Designing a minibinder for a bacterial XRE family transcriptional regulator

The binder covers a largely helical surface of a bacterial XRE family transcriptional regulator. An acidic stretch of helix leads into a run of hydrophobic side chains, followed by a loop and another helix.

Target sequence: MTAQIIKRNGKPEYAVLPYDEYQDMVARLEDLEDIAAADEVMAALKRGEEELIPAELGDALMQGESPIRVWRQYRGVTQAALANAAGITAAYVSQLEAGKRQPSVEVLRAMARKLSVDIDDLLSAAAD

Starting binder, 64 residues: MTFLERQREQVYKIVEGTEEKKERVVSRMVVLVEKLQEEYPEVSEEEMSWFILKFIIAEAKKLQ

The predicted pose of the binder on its target:
Amino acid sequence: MTAQIIKRNGKPEYAVLPYDEYQDMVARLEDLEDIAAADEVMAALKRGEEELIPAELGDALMQGESPIRVWRQYRGVTQAALANAAGITAAYVSQLEAGKRQPSVEVLRAMARKLSVDIDDLLSAAAD
Amino acid sequence: MTFLERQREQVYKIVEGTEEKKERVVSRMVVLVEKLQEEYPEVSEEEMSWFILKFIIAEAKKLQ
Repeated sequence: MTAQIIKRNGKPEYAVLPYDEYQDMVARLEDLEDIAAADEVMAALKRGEEELIPAELGDALMQGESPIRVWRQYRGVTQAALANAAGITAAYVSQLEAGKRQPSVEVLRAMARKLSVDIDDLLSAAAD
Repeated sequence: MTFLERQREQVYKIVEGTEEKKERVVSRMVVLVEKLQEEYPEVSEEEMSWFILKFIIAEAKKLQ
């Protein structure tokens, strides 16, 4: 390390180093941050907290289809079964899937549990 | 166009900000794709797309 230290009142305050060494340091930090970010989600995938899904399901979600409907159909769950699990009517599930109403947190939590997904996977419906 | 090129286009399409921010997200996405292909060689590129998209969105928020 060839940094020169600038002190104020005996306390190191600034460091002066060649610009190419600064750029190398920044690049190495960015590489480590990229690896850490990827490792975090890879670990979540290995723990079963995330899953890889079929392309057609991902396409439906990106096109703004109701996440509740998309995940329910992917899991093979009827509207009636989802309603029973959430303590609501099948008609209410139909309204939630159509975007006509917004579910409470408690309803979302129950639906997420029944569908084996994170609550956040169902909240993306707001982008509809 | 290659899978990585398509994912790079997705970053530029959906991430708001400077080109520097977008390239930082691309760099992280490339590392993720490489790890996915290494750990899950049997999974198609299309099956990875939603997972990668969620990652792109999350990382863009962190880099705000």

All structures and binding outcomes here are computer predictions, not measurements. The binder meets the target through its second and third helices and the loop between them. Every edit is made in the binder, and each trial is compared with the parent sequence, meaning the best design up to that point.

1. Q: Quick sanity check on Q37R, F55Y and E59Q together: predicted gain, loss, or wash? A: Gain, and all three enter the parent sequence. Binder Y55 keeps phenylalanine's packing against target A37, A38 and V41 and adds a hydrogen bond to the A38 backbone. Binder position 37 has no stable contact before or after, and position 59 only grazes target A37. No single edit can be credited.

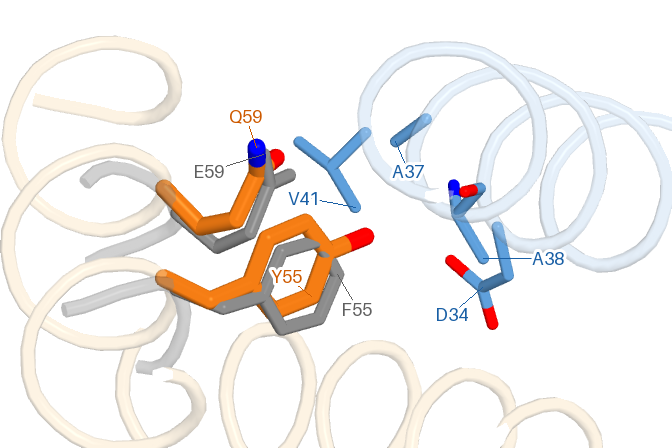
F55Y and E59Q near target D34, A37, A38 and V41, with old side chains in gray, new ones in orange and target residues in blue. Each close-up shows one of several predicted models, with close polar atoms joined by dashes; a bond that most other predictions lack is treated as absent in the text.

2. Q: Is the predicted effect of F51W on affinity positive, negative, or null? A: Strongly negative. Binder F51, in helix 3, rests against target V41, L45, E50 and L52. Tryptophan keeps these contacts and adds packing and a backbone hydrogen bond with target E51, but binder Y55 loses its packing on target A38. The larger ring may crowd the interface.

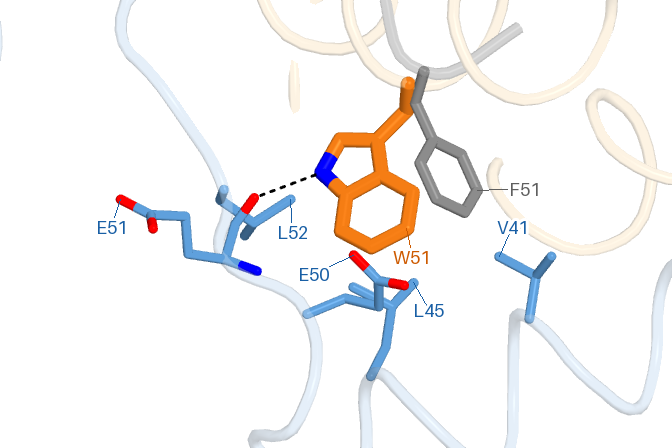
F51W among target V41, L45, E50, E51 and L52.

3. Q: Tighter or looser modelled binding after F51V? A: Neither, really, so the parent sequence keeps F51. Valine still touches target E50 and L52 but no longer reaches V41 or L45. This spot seems to tolerate a smaller hydrophobic side chain more readily than a larger one.

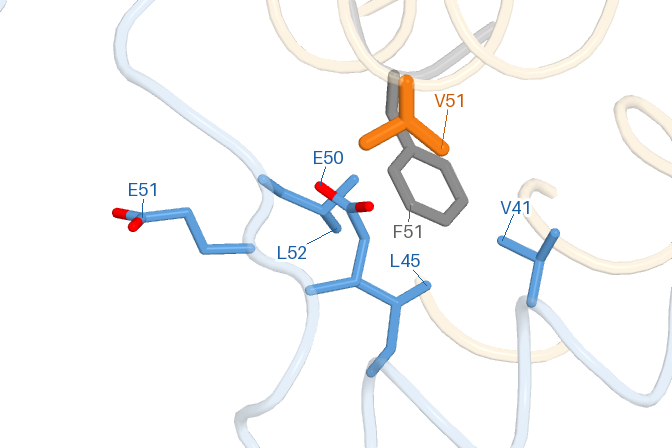
F51V among target V41, L45, E50, E51 and L52.

4. Q: Is predicted binding worse or better with S27R, V43I and W50T? A: Worse. In helix 2, binder R27 replaces a hydrogen bond to target D34 with salt bridges to E30 and D34. Binder I43, in the loop, touches target L52 as valine does. In helix 3, binder T50 keeps target I53 and gains G58 but loses L61. Giving up tryptophan's broad hydrophobic face is a plausible cost, though the edits are not separated.

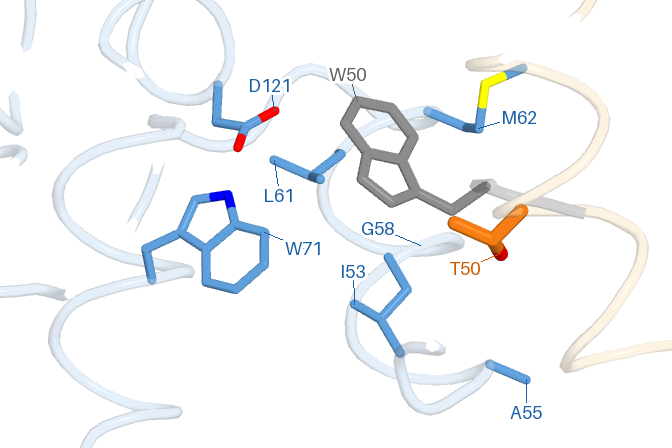
W50T near target I53, G58, L61 and M62.

5. Q: Is E47I predicted to weaken the interaction between binder and target? A: Yes, it weakens it. Binder E47, in helix 3, only brushes target L52, I53 and A55. Isoleucine settles against L52, but the salt bridge from binder K54 to target D121 disappears, as does binder Y55's packing on target A38. The new hydrophobic contact apparently does not repay those losses.

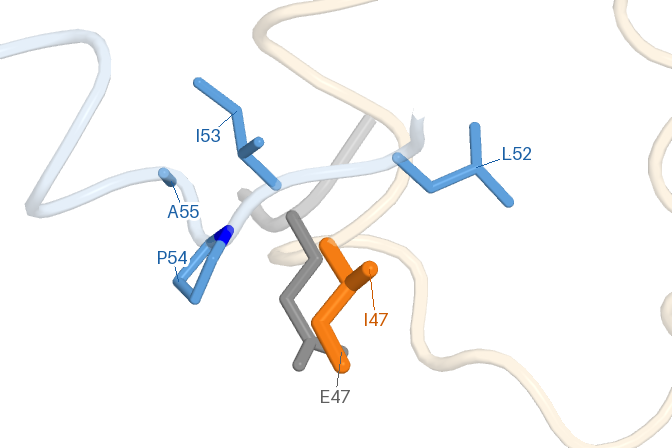
E47I beside target L52, I53, P54 and A55.

6. Q: Quick check on L32E, L36F and F51H: gain, loss, or wash in the prediction? A: A large loss, and the binder can no longer be placed reliably. In the parent sequence, both helix 2 leucines lie against target M42, with binder L32 also touching target A38. Adding a charge and extra bulk here, while making binder position 51 more polar, probably disrupts the hydrophobic patch. Each edit's share is unknown.

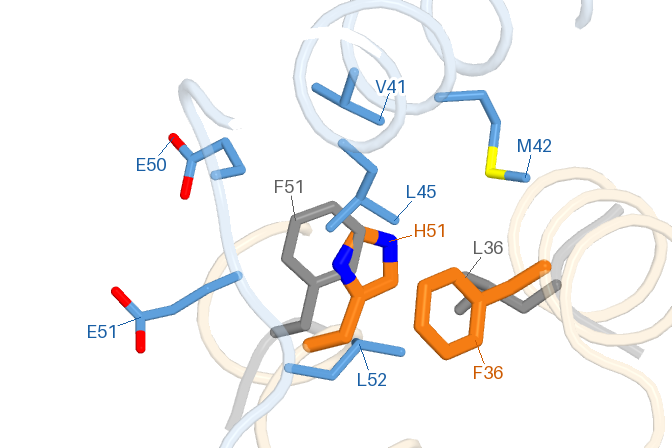
F51H and L36F, laid onto the earlier design's pose, near target V41, M42, L45 and L52.

7. Q: Is the computed effect of Y40Q, V43F and Y55R on affinity positive, negative, or null? A: Strongly negative. In the binder's loop, Q40 hardly reaches target M42, which tyrosine packs against, while F43 keeps the contact with target L52. Binder R55 leaves target A37, A38 and V41 for a salt bridge with E50. One charge pair may be poor compensation for the lost packing, although the three edits cannot be judged individually.

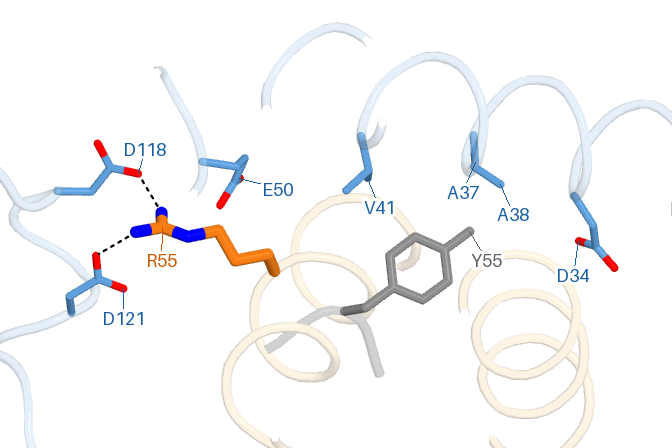
Y55R with target A37, A38, V41 and E50.

8. Q: Is binding expected to be tighter or looser after R28H? A: Much looser. Binder R28, in helix 2, forms salt bridges with target E33 and D34 and packs on D34 and A37. Histidine touches both acids and hydrogen-bonds to D34, without the salt bridges. Binder Y55 also loses its hold on target A37 and A38, so the harm may come from the ring unsettling its neighbourhood.

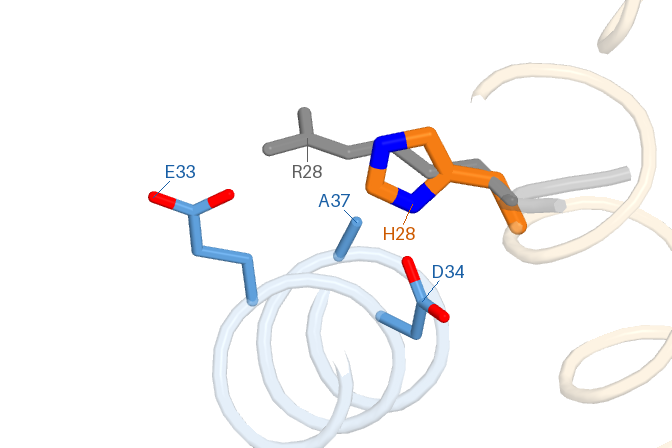
R28H beside target E33, D34 and A37.

9. Q: Is modelled binding worse or better with L53Y? A: Better, and Y53 joins the parent sequence. At this helix 3 position, leucine and tyrosine both pack against target M62. Aromatic rings often sit well against methionine, but the unchanged contacts do not explain the gain.

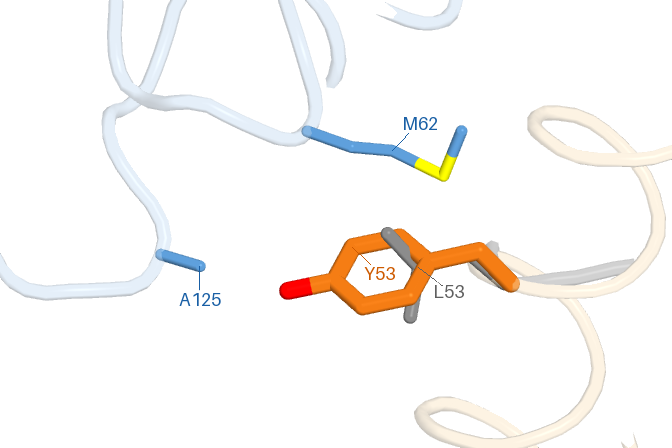
L53Y near target M62 and A125.

10. Q: Does R24H weaken the predicted interaction? A: Yes, greatly. Binder R24, in helix 2, forms salt bridges with target E30, E33 and D34, whereas histidine makes only a hydrogen bond to E30. The binder shifts: its S27 loses the hydrogen bond to target D34, and its R28 trades target E33 for E30. Arginine's reach and positive charge probably hold this end against the acidic cluster.

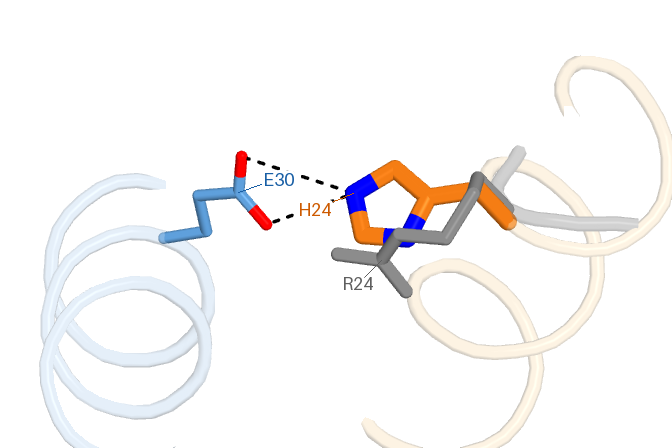
R24H beside target E30, with the old binder laid onto the new pose.

11. Q: Quick sanity check on E47D: computed gain, loss, or wash? A: Gain, and D47 is carried forward. Binder E47 merely skims target L52 through A55, while aspartate packs on P54 and hydrogen-bonds to the A55 backbone. The shorter side chain seems to put the carboxylate at the right distance for a bond that isoleucine's side chain cannot make.

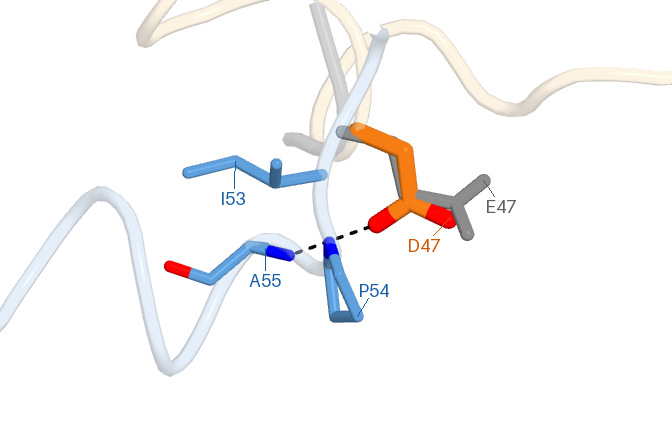
E47D beside target I53, P54 and A55.

12. Q: Is the expected effect of W50T, F51R and Y55L on affinity positive, negative, or null? A: Strongly negative, and the binder moves. Binder T50 gives up target I53 and L61, gaining contacts that include a hydrogen bond to the A55 backbone. Binder R51 leaves the site around target V41 and L45 for I53, P54 and A55. Binder L55 keeps target V41 and gains E50 but loses A37 and A38. Removing three aromatic rings at once likely undoes the fit of helix 3.

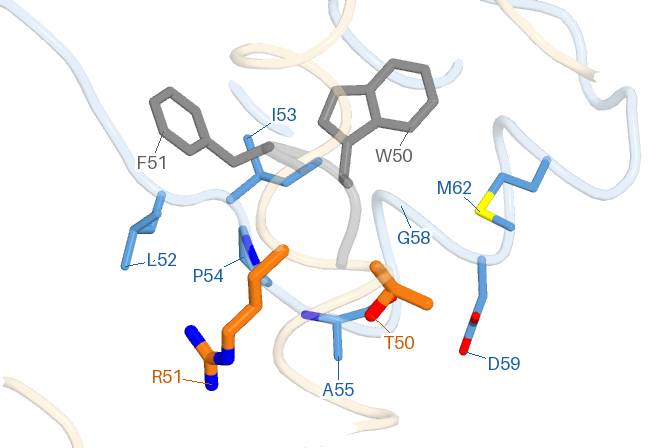
W50T and F51R near target I53, P54, A55, G58 and M62.

13. Q: Tighter or looser predicted binding after Y55F? A: Neither, really, and Y55 stays. Phenylalanine loses the hydrogen bond to the target A38 backbone but still packs on A37, A38 and V41. The hydroxyl thus looks dispensable in this parent sequence, which cautions against crediting it with the gain in trial 1.

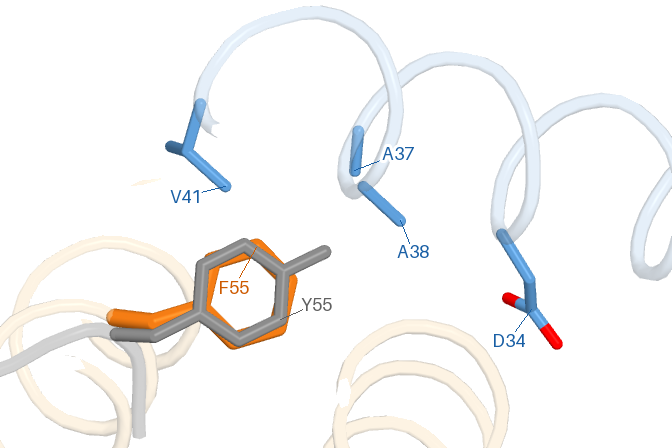
Y55F beside target D34, A37, A38 and V41.

14. Q: Is predicted binding worse or better with F51W, now that the parent sequence carries D47 and Y53? A: Far worse, as before. Tryptophan again hydrogen-bonds to the target E51 backbone, but this time loses target V41. Binder L32 also loses target M42, and binder Y55 its packing on target A38. The repeated result supports the inference that the ring is too large.

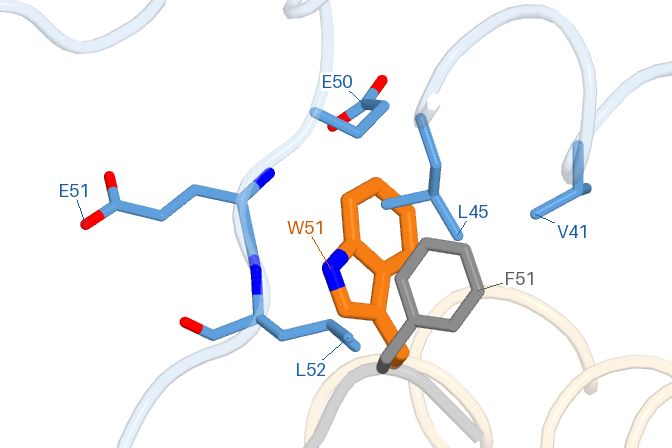
F51W with target V41, L45, E50, E51 and L52.

15. Q: Does L36K weaken the interaction in the model? A: Yes, severely, and no dependable bound arrangement emerges. In the parent sequence, binder L36 lies against target M42. A charged lysine probably suits that hydrophobic setting poorly, and it could also disturb the binder's own packing.

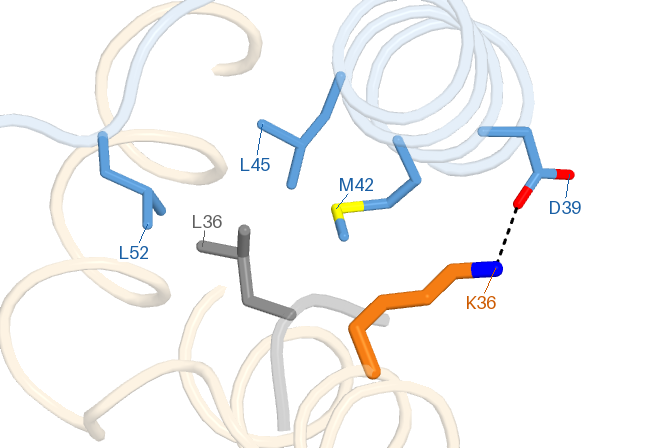
L36K near target D39, M42, L45 and L52.

16. Q: Quick check on R28A, I52V and K62R: predicted gain, loss, or wash? A: Wash, so none is kept. Binder A28 touches target D34 but forms no salt bridges, and binder S27 loses its hydrogen bond to that residue. Binder position 52 has no lasting target contact either way. Near the end of helix 3, binder R62 pairs with target D34, where lysine pairs with E40. That new bridge could be masking a loss.

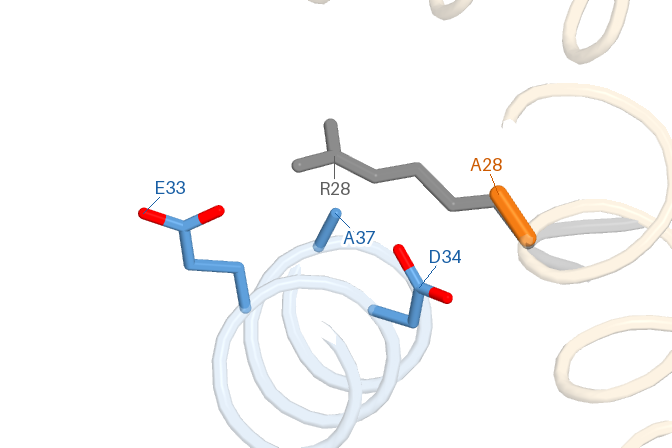
R28A, from the three-edit variant, beside target E33, D34 and A37.

17. Q: Is the predicted effect of R28A alone on affinity positive, negative, or null? A: Essentially null, and R28 stays. Alanine scarcely meets target D34, and the salt bridges to E33 and D34 vanish, along with binder S27's hydrogen bond and binder K62's bridge to target E40. No compensation from R62 appears necessary. The loss with R28H therefore more likely reflects histidine's awkward fit than the missing charge.

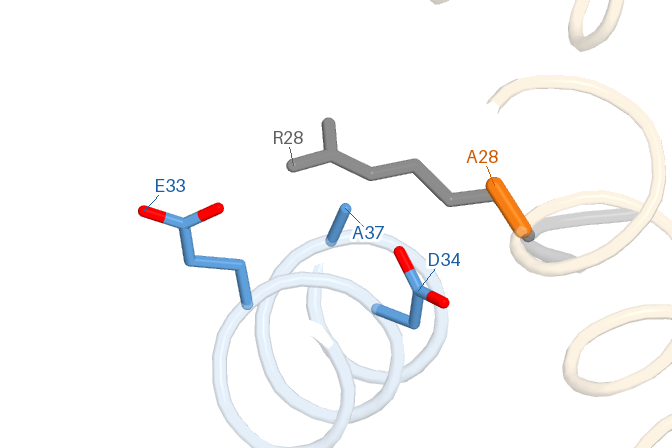
R28A alone beside target E33, D34 and A37.

The best design overall comes from trial 11 and carries Q37R, E47D, L53Y, F55Y and E59Q. It is predicted to bind far better than the starting binder, and its interface is modelled with confidence.

Final binder: MTFLERQREQVYKIVEGTEEKKERVVSRMVVLVEKLREEYPEVSEEDMSWFIYKYIIAQAKKLQ

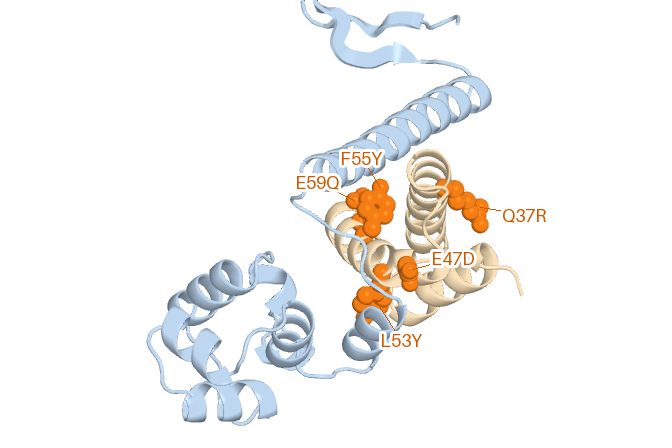
The whole final complex, with the target in pale blue, the binder in pale orange and the side chains that differ from the start as orange spheres.

What does this target want from a binder? At the acidic cluster of target E30, E33 and D34, the predictions favor arginine at binder position 24. Binder position 28 accepts arginine or alanine, so salt bridges differ in how much they matter.

Around target A38, V41, M42, L45 and L52, they favor hydrophobic side chains of suitable size: leucine at binder position 36, phenylalanine or valine at 51, and tyrosine or phenylalanine at 55. Farther along, they favor aspartate at binder position 47, bonded to the target A55 backbone, and tyrosine at 53, against target M62. Binder L32, Y40 and W50 also look worth keeping, though they are only ever changed alongside other residues.

The predictions argue against histidine at binder position 24 or 28, lysine at 36, isoleucine at 47 and tryptophan at 51. They also discourage combinations that put charge into the hydrophobic patch or strip away its aromatic rings, even when new hydrogen bonds or salt bridges appear.